Scientist: A loop tryptophan marks this site on the beta subunit of Escherichia coli acetate CoA-transferase, the target of a 67-residue minibinder.

Target: MDAKQRIARRVAQELRDGDIVNLGIGLPTMVANYLPEGIHITLQSENGFLGLGPVTTAHPDLVNAGGQPCGVLPGAAMFDSAMSFALIRGGHIDACVLGGLQVDEEANLANWVVPGKMVPGMGGAMDLVTGSRKVIIAMEHCAKDGSAKILRRCTMPLTAQHAVHMLVTELAVFRFIDGKMWLTEIADGCDLATVRAKTEARFEVAADLNTQRGDL

Starting binder: DELERAKAEFVKMYEAMSDEQQKLVLDEMVDEFDFPEDVVKKLRELLKAKDFQGMAELIAEVMEARQ

Here is the predicted structure of the unmutated complex.
Amino acid sequence: MDAKQRIARRVAQELRDGDIVNLGIGLPTMVANYLPEGIHITLQSENGFLGLGPVTTAHPDLVNAGGQPCGVLPGAAMFDSAMSFALIRGGHIDACVLGGLQVDEEANLANWVVPGKMVPGMGGAMDLVTGSRKVIIAMEHCAKDGSAKILRRCTMPLTAQHAVHMLVTELAVFRFIDGKMWLTEIADGCDLATVRAKTEARFEVAADLNTQRGDL
Amino acid sequence: DELERAKAEFVKMYEAMSDEQQKLVLDEMVDEFDFPEDVVKKLRELLKAKDFQGMAELIAEVMEARQ
């Protein structure tokens, strides 16, 4: 199981049945492939809303935003924009899952700008935080050159400030609570020394480390 | 419109980065979005030329084709 699959699988375990979810482009699109049994979500997208379930019901012509096969609920509907809006009027986004270039100890995010897709900026990040219960960043722990992506302070232009609630990598899960960064899970086959060596951000270690972990 | 704003933000972001950051970000994007090899080669050439507008236009083309 490669790093991206491990990350996507763990993020999928964070979602709850009935959640309204925004999945960003890239790695986040894979999350829909790993929904646990009994967990069904509604994706918010530019084309309306789509009910998704576990991949066991994949349709050959039905793909997520990243072009990957995804499961369809029995009785699921492809809603047009008007019907989707009516079904979720008065609701809010329960989870927003985004990729990232960097995250820092103050929960700031530096991410790509991808022409042709909505990318949270300062105005967009405030809307996501206001409308979202949880902002989850899904990214590999280190950059391709081995350098840290989890920093004391982002060195690239910020996409959002103080926006991240949860950060999931193939090595670890971090949570941002009351202005502090907490390590709450370490992947099987990894240890604290490795996480510390590959993470420049300062973080606290949760007292219940690994007692809440999913399938990392 | 939104597309032209996104292209302008892309250019602004790259202009604010060092040469090393620009290369790293492109490498991260190529891996994250699985761009075709011919697109990757063109993007690397455009980066060498510091043609960030050309990069934004090519990426927009590729991403629109995937919708």

Colleague: That is the target's Trp112. All structures here, and all verdicts on whether binding rises, falls or holds, are computed rather than measured. Each variant is compared with the parent sequence, the best design so far.

Scientist: Should the variant with A6E, E28I, K42R and I59V bind worse than the parent sequence?

Colleague: Yes, it is predicted to bind worse. The binder's Glu28, on helix 2, forms a salt bridge with target Lys149 and a hydrogen bond to the Lys144 backbone. Isoleucine touches Trp112 but makes neither bond, which may contribute.

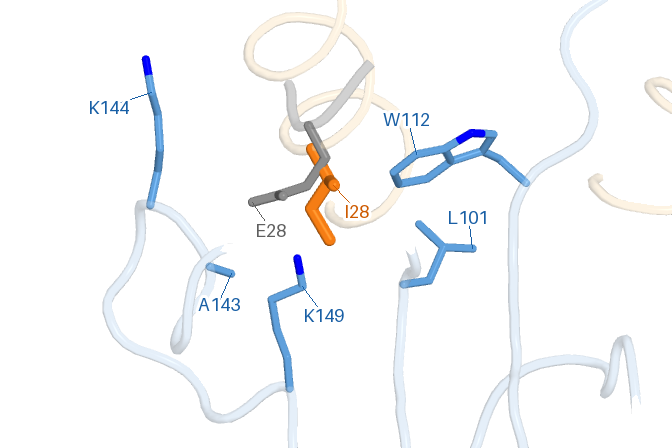
E28I, with the old side chain gray, the new one orange, and target Trp112, Lys144 and Lys149 blue. Throughout, dashed lines are the polar contacts of just the one model drawn; the text goes by what most predictions agree on, which may be fewer bonds.

Scientist: With M13Y, E28Y, D31Q and A56K, does the binder still hold on as well?

Colleague: No, it should hold less well. Tyr28 and Gln31 give up salt bridges to the target's Lys149, Lys4 and Lys144. The binder shifts, and its Phe10 leaves target Val113 and Pro115.

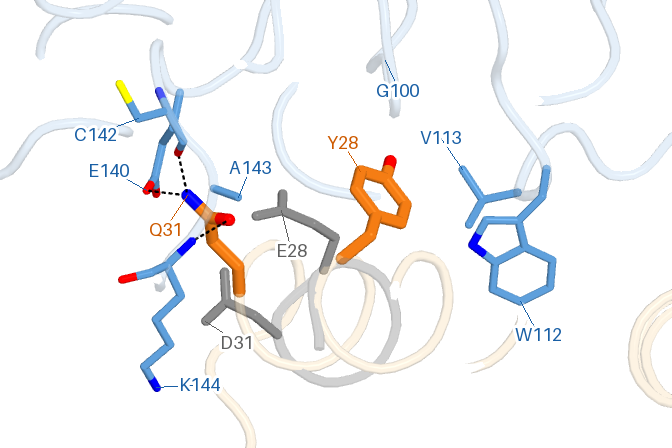
E28Y and D31Q with target Trp112, Glu140 and Lys144.

Scientist: Would you expect L24I and E28D to loosen the hold?

Colleague: Yes, the predicted hold loosens greatly. Binder residue 24 moves from target Ala143 to Asp145, and the whole binder sits differently. Its shorter Asp28 keeps the Lys149 salt bridge but loses target Leu101, Ala143 and Lys144, suggesting that reach matters alongside charge.

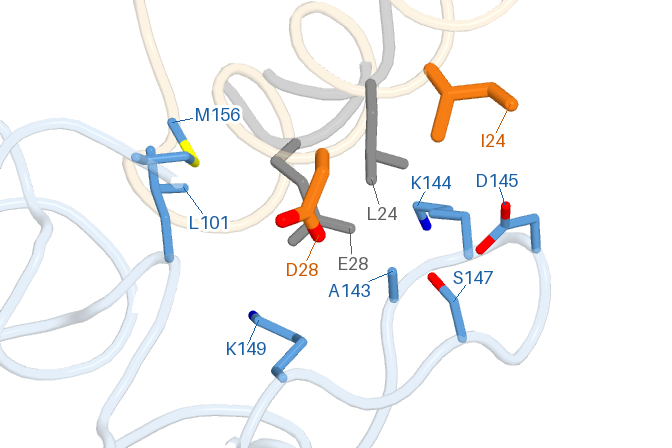
E28D and L24I with target Leu101, Ala143, Asp145 and Lys149.

Scientist: Do D31Y and F33Q give the target a stronger partner?

Colleague: No, a far weaker one is predicted. No reliable placement emerges, so the new contacts are unknown. The changes remove an acid that pairs with two target lysines and a ring resting against target Ile25, Gly26, Trp112 and Val114. Either loss could matter.

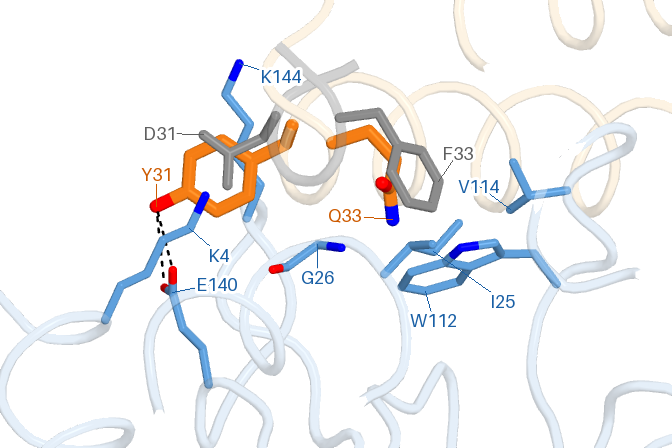
D31Y and F33Q with target Lys4, Ile25, Trp112 and Lys144.

Scientist: Would E9W, M13I and A56L help the binder engage?

Colleague: No, they should hinder it severely. In the parent sequence, Glu9 and Met13 of helix 1 lie against target Val113, while Ala56 grazes target Pro115. Larger or branched side chains may fit poorly there, but the variant's position is too uncertain to tell.

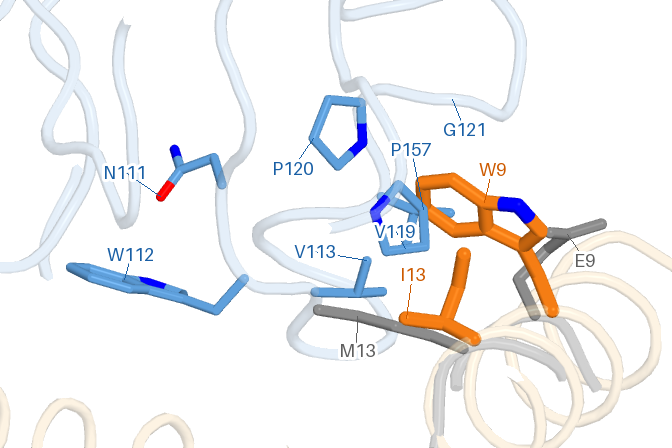
M13I and E9W with target Trp112, Val113 and Pro157.

Scientist: L24R, V25L and A60V would impair recognition. True?

Colleague: True, predicted recognition suffers badly. The binder's Leu24 originally meets target Ala143, its Val25 meets Leu101 and Met156, and its Ala60 meets Pro115. Added charge or bulk might disturb these nonpolar contacts, though there is no dependable structure to confirm it.

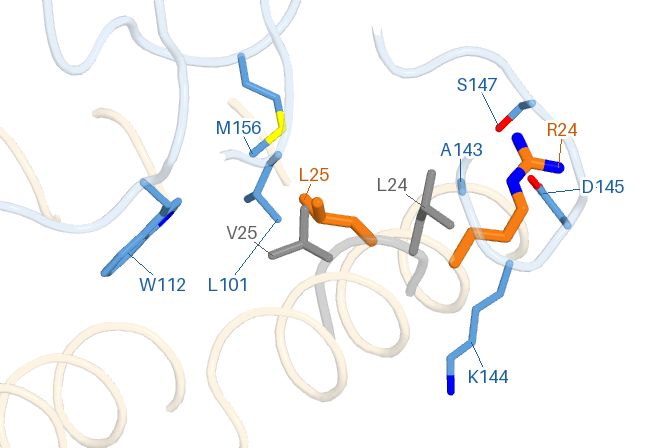
L24R and V25L with target Leu101, Ala143 and Met156.

Scientist: Should the A6L, E9L, A60F and M63Q variant bind worse than the parent sequence?

Colleague: Yes, computed binding is worse. Both leucines reach target Val119, and Phe60 spreads across Val113 to Pro115. However, binder residue 63 leaves Val114 and Lys117, and the binder's Phe10 loses Pro115. The new contacts may simply displace useful ones.

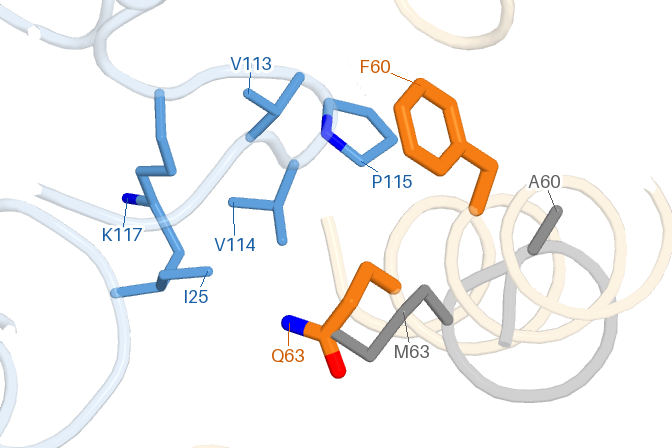
M63Q and A60F with target Val113, Val114, Pro115 and Lys117.

Scientist: Does the variant with A6E, Q21D and D27E hold on as well as before?

Colleague: Yes, and it should hold even better, so it becomes the parent sequence. Glu6 adds a hydrogen bond, beyond alanine's abilities, to the target's Gly116 backbone. Asp21 bonds to target Thr155's side chain instead of its backbone, and Glu27 only brushes Lys144. A6E also appears in an earlier, weaker variant, so it cannot take sole credit.

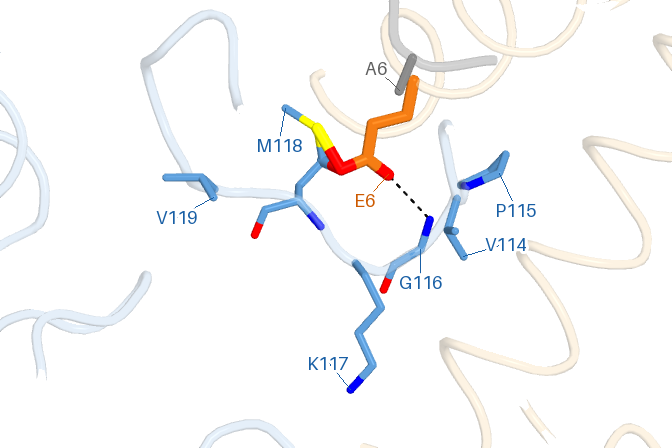
A6E with target Pro115, Gly116 and Met118.

Scientist: Would you expect D21Q, V25A, E28F and I59V to loosen the hold?

Colleague: Yes, the modelled hold loosens sharply. Phe28 still touches target Leu101 but cannot make glutamate's bonds to Lys144 and Lys149, a plausible cost. Binder residue 25 also trades target Leu101 and Met156 for Trp112.

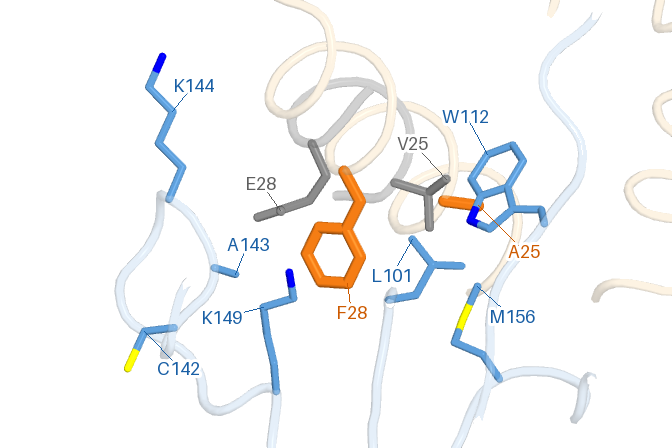
E28F and V25A with target Leu101, Trp112, Lys149 and Met156.

Scientist: Do E2L, L24Y, M29Y and I59L make a stronger partner?

Colleague: No, a weaker one is expected. The leucines keep the old contacts, while Tyr24 gains target Met156 and Tyr29 gains Val114. But the binder's Asp31 loses its salt bridge to Lys4, perhaps because the rings alter how helix 2 sits.

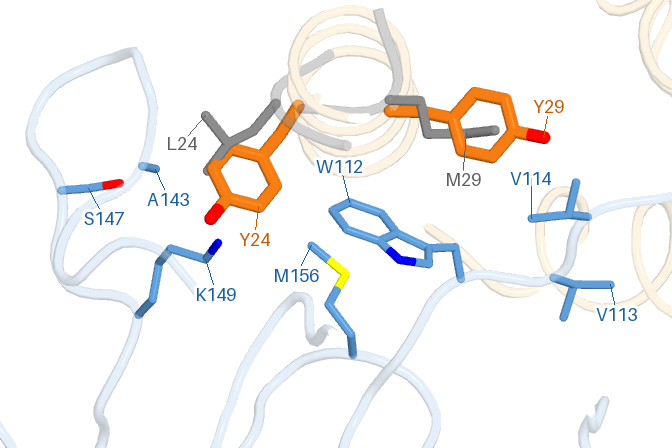
L24Y and M29Y with target Trp112, Val114, Ala143 and Met156.

Scientist: Would E6I, D21W and M63S help engagement?

Colleague: No, they should hinder it. Ile6 lacks the hydrogen bond to target Gly116, and bulky Trp21 only skims the surface where aspartate bonds to Thr155. Ser63 finds new bonds to the target's backbone but lacks methionine's contact with Val114.

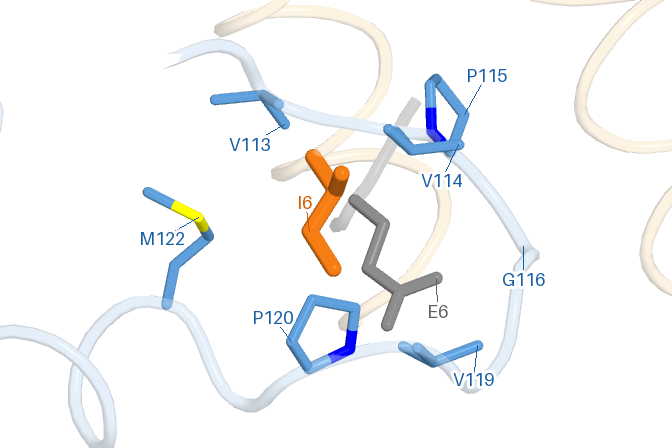
E6I with target Val113, Pro115, Gly116 and Met122.

Scientist: E28Y with I59Y would impair recognition. True?

Colleague: True, and the predicted loss is large. Tyr28 bonds to target Asn111 in place of Lys144 and Lys149, while binder residue 59 moves from Pro115 to Met118. As with the earlier E28Y variant, the binder shifts.

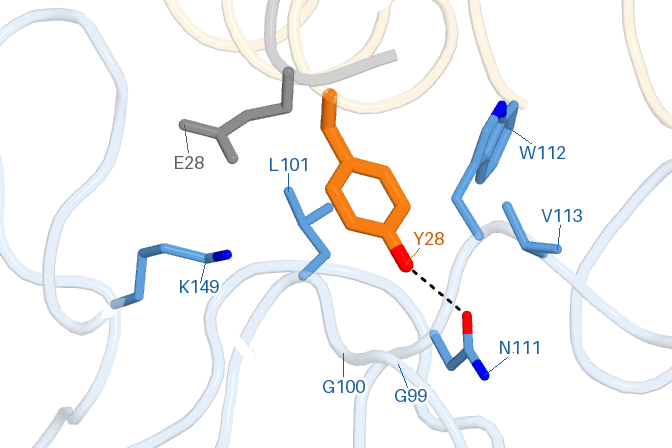
E28Y with target Asn111, Trp112 and Lys149.

Scientist: Should the E32A and Q67L variant bind worse than the parent sequence?

Colleague: Yes, it should. The binder's Glu32 pairs with target Lys4, lies against Gly26 and bonds to the Leu27 backbone, whereas little alanine keeps only the Trp112 contact. The binder's last residue also loses its bond to Gly116, so the blame may be shared.

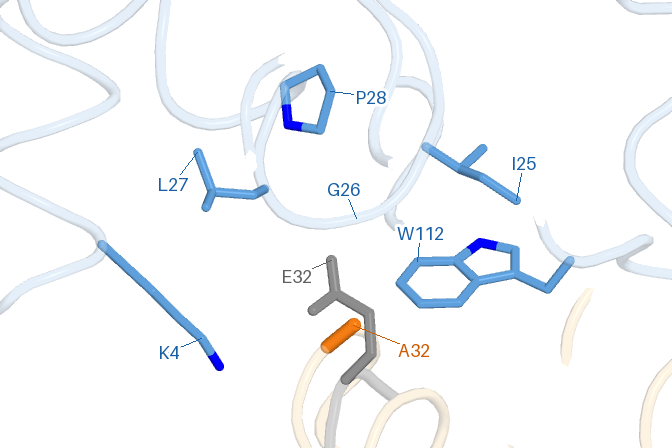
E32A with target Lys4, Gly26, Leu27 and Trp112.

Scientist: With D21Q and E57D, does the binder still hold on as well?

Colleague: Yes, and the prediction is better still, making this the parent sequence. Gln21 bonds to both the backbone and side chain of target Thr155, as an amide that donates and accepts can. Binder residue 57 has no lasting target contact either way, though neither change is tested alone.

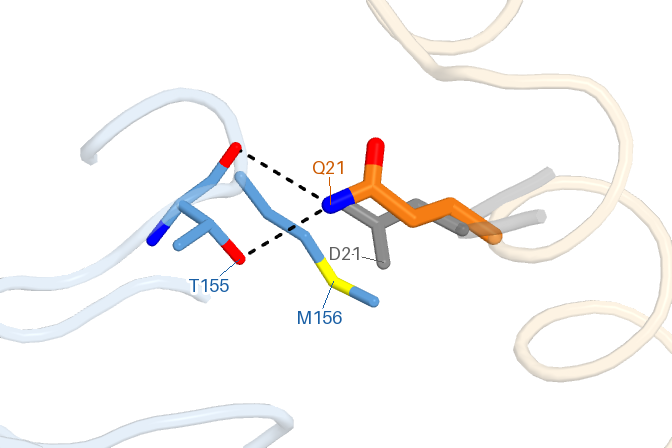
D21Q with target Thr155 and Met156.

Scientist: Would you expect E2I, Q21D, V25A and E64Q to loosen the hold?

Colleague: No, the predicted hold tightens, and all four carry forward. Ala25 still meets target Leu101 and Met156, and the binder's Met13 and Met17 gain Pro157. Yet Asp21 gives up a hydrogen bond, Ile2 and Gln64 have little or no contact, and V25A also appears in a much weaker variant. The contacts explain this only partly.

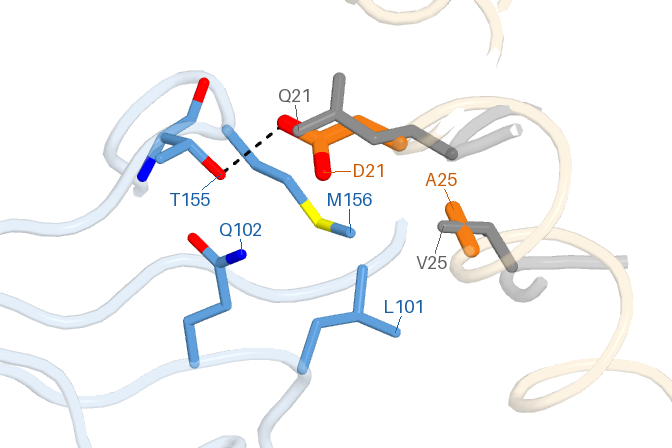
Q21D and V25A with target Leu101, Thr155 and Met156.

Scientist: Do F10W, A25L, E32F and Q67Y give the target a stronger partner?

Colleague: No, a much weaker one, by prediction. Phe32 covers much the same target patch as glutamate without bonding to Lys4 or Leu27. Binder residues 6 and 67 lose their bonds to Gly116. Trp10's new bond to target Val113 and Leu25's contact with Trp112 apparently cannot compensate.

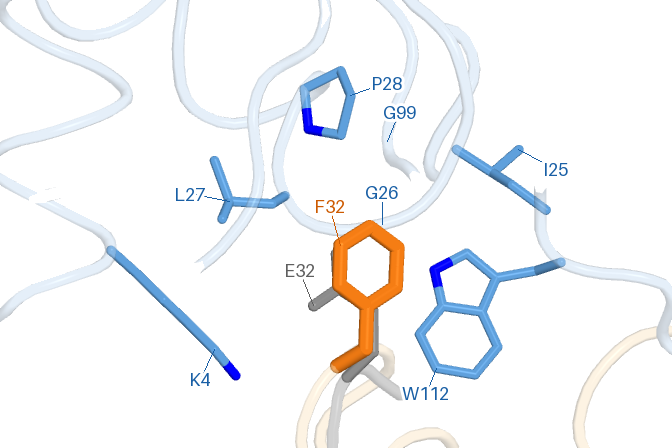
E32F with target Lys4, Leu27 and Trp112.

Scientist: Would F10I and Q64T help the binder engage?

Colleague: No, modelled engagement seems unaffected, so the parent sequence stays. Ile10 meets target Val113 and Pro115 as phenylalanine does, suggesting that a ring is unnecessary there. Thr64 settles against Pro115 without evident benefit.

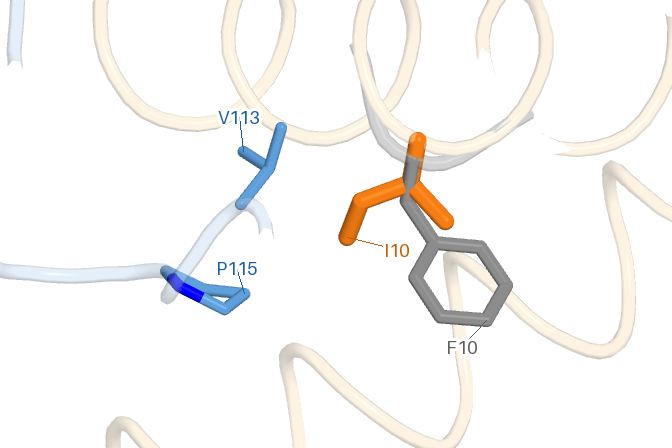
F10I with target Val113 and Pro115.

Scientist: K12Q and M29A would impair recognition. True?

Colleague: Not true; predicted recognition stays about level, and neither is kept. Binder residue 12 makes no stable contact, and Ala29 rests on Trp112, which methionine only grazes. The binder's Glu32 loses its salt bridge to Lys4, so that link may be dispensable.

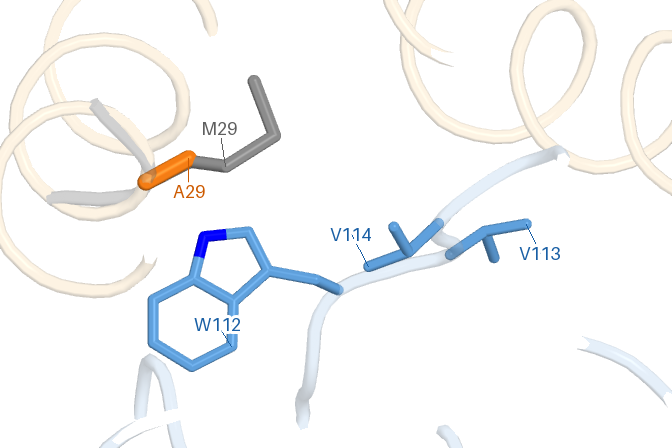
M29A with target Trp112, Val113 and Val114.

Scientist: Which design is best overall?

Colleague: The one carrying E2I, A6E, Q21D, V25A, D27E, E57D and E64Q. It is predicted to bind far better than the start, with a confidently modelled interface.

Final binder: DILEREKAEFVKMYEAMSDEDQKLALEEMVDEFDFPEDVVKKLRELLKAKDFQGMADLIAEVMQARQ

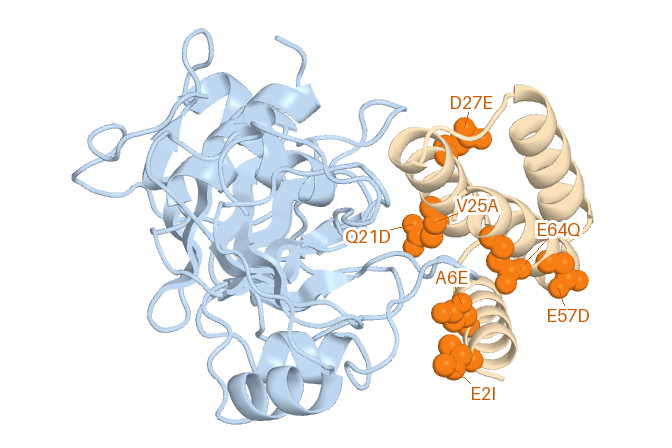
The final complex, with the target pale blue, the binder pale orange and side chains that differ from the start as orange spheres.

Scientist: What does this target want from a binder?

Colleague: The predictions favor acids on helix 2, with Glu28, Asp31 and Glu32 facing target Lys149, Lys144 and Lys4. Both glutamates also reach the target's backbone. Every variant replacing one of these three fares worse, though always alongside other changes.

They also favor nonpolar contacts around those acids. The binder's Phe33 lies against target Trp112, and its Phe10, Met13, Ile59, Ala60 and Met63 cover Val113 to Pro115, with isoleucine apparently acceptable at position 10. Its Met17 and small Ala25 meet target Met156. At the edges, the binder's Glu6 and Gln67 bond to target Gly116, and aspartate or glutamine at position 21 bonds to Thr155.

The predictions argue against shortening Glu28, trading the helix 2 acids for nonpolar groups, or crowding the interface with new aromatic rings. Such rings often add contacts, yet every variant introducing one is predicted to bind less well.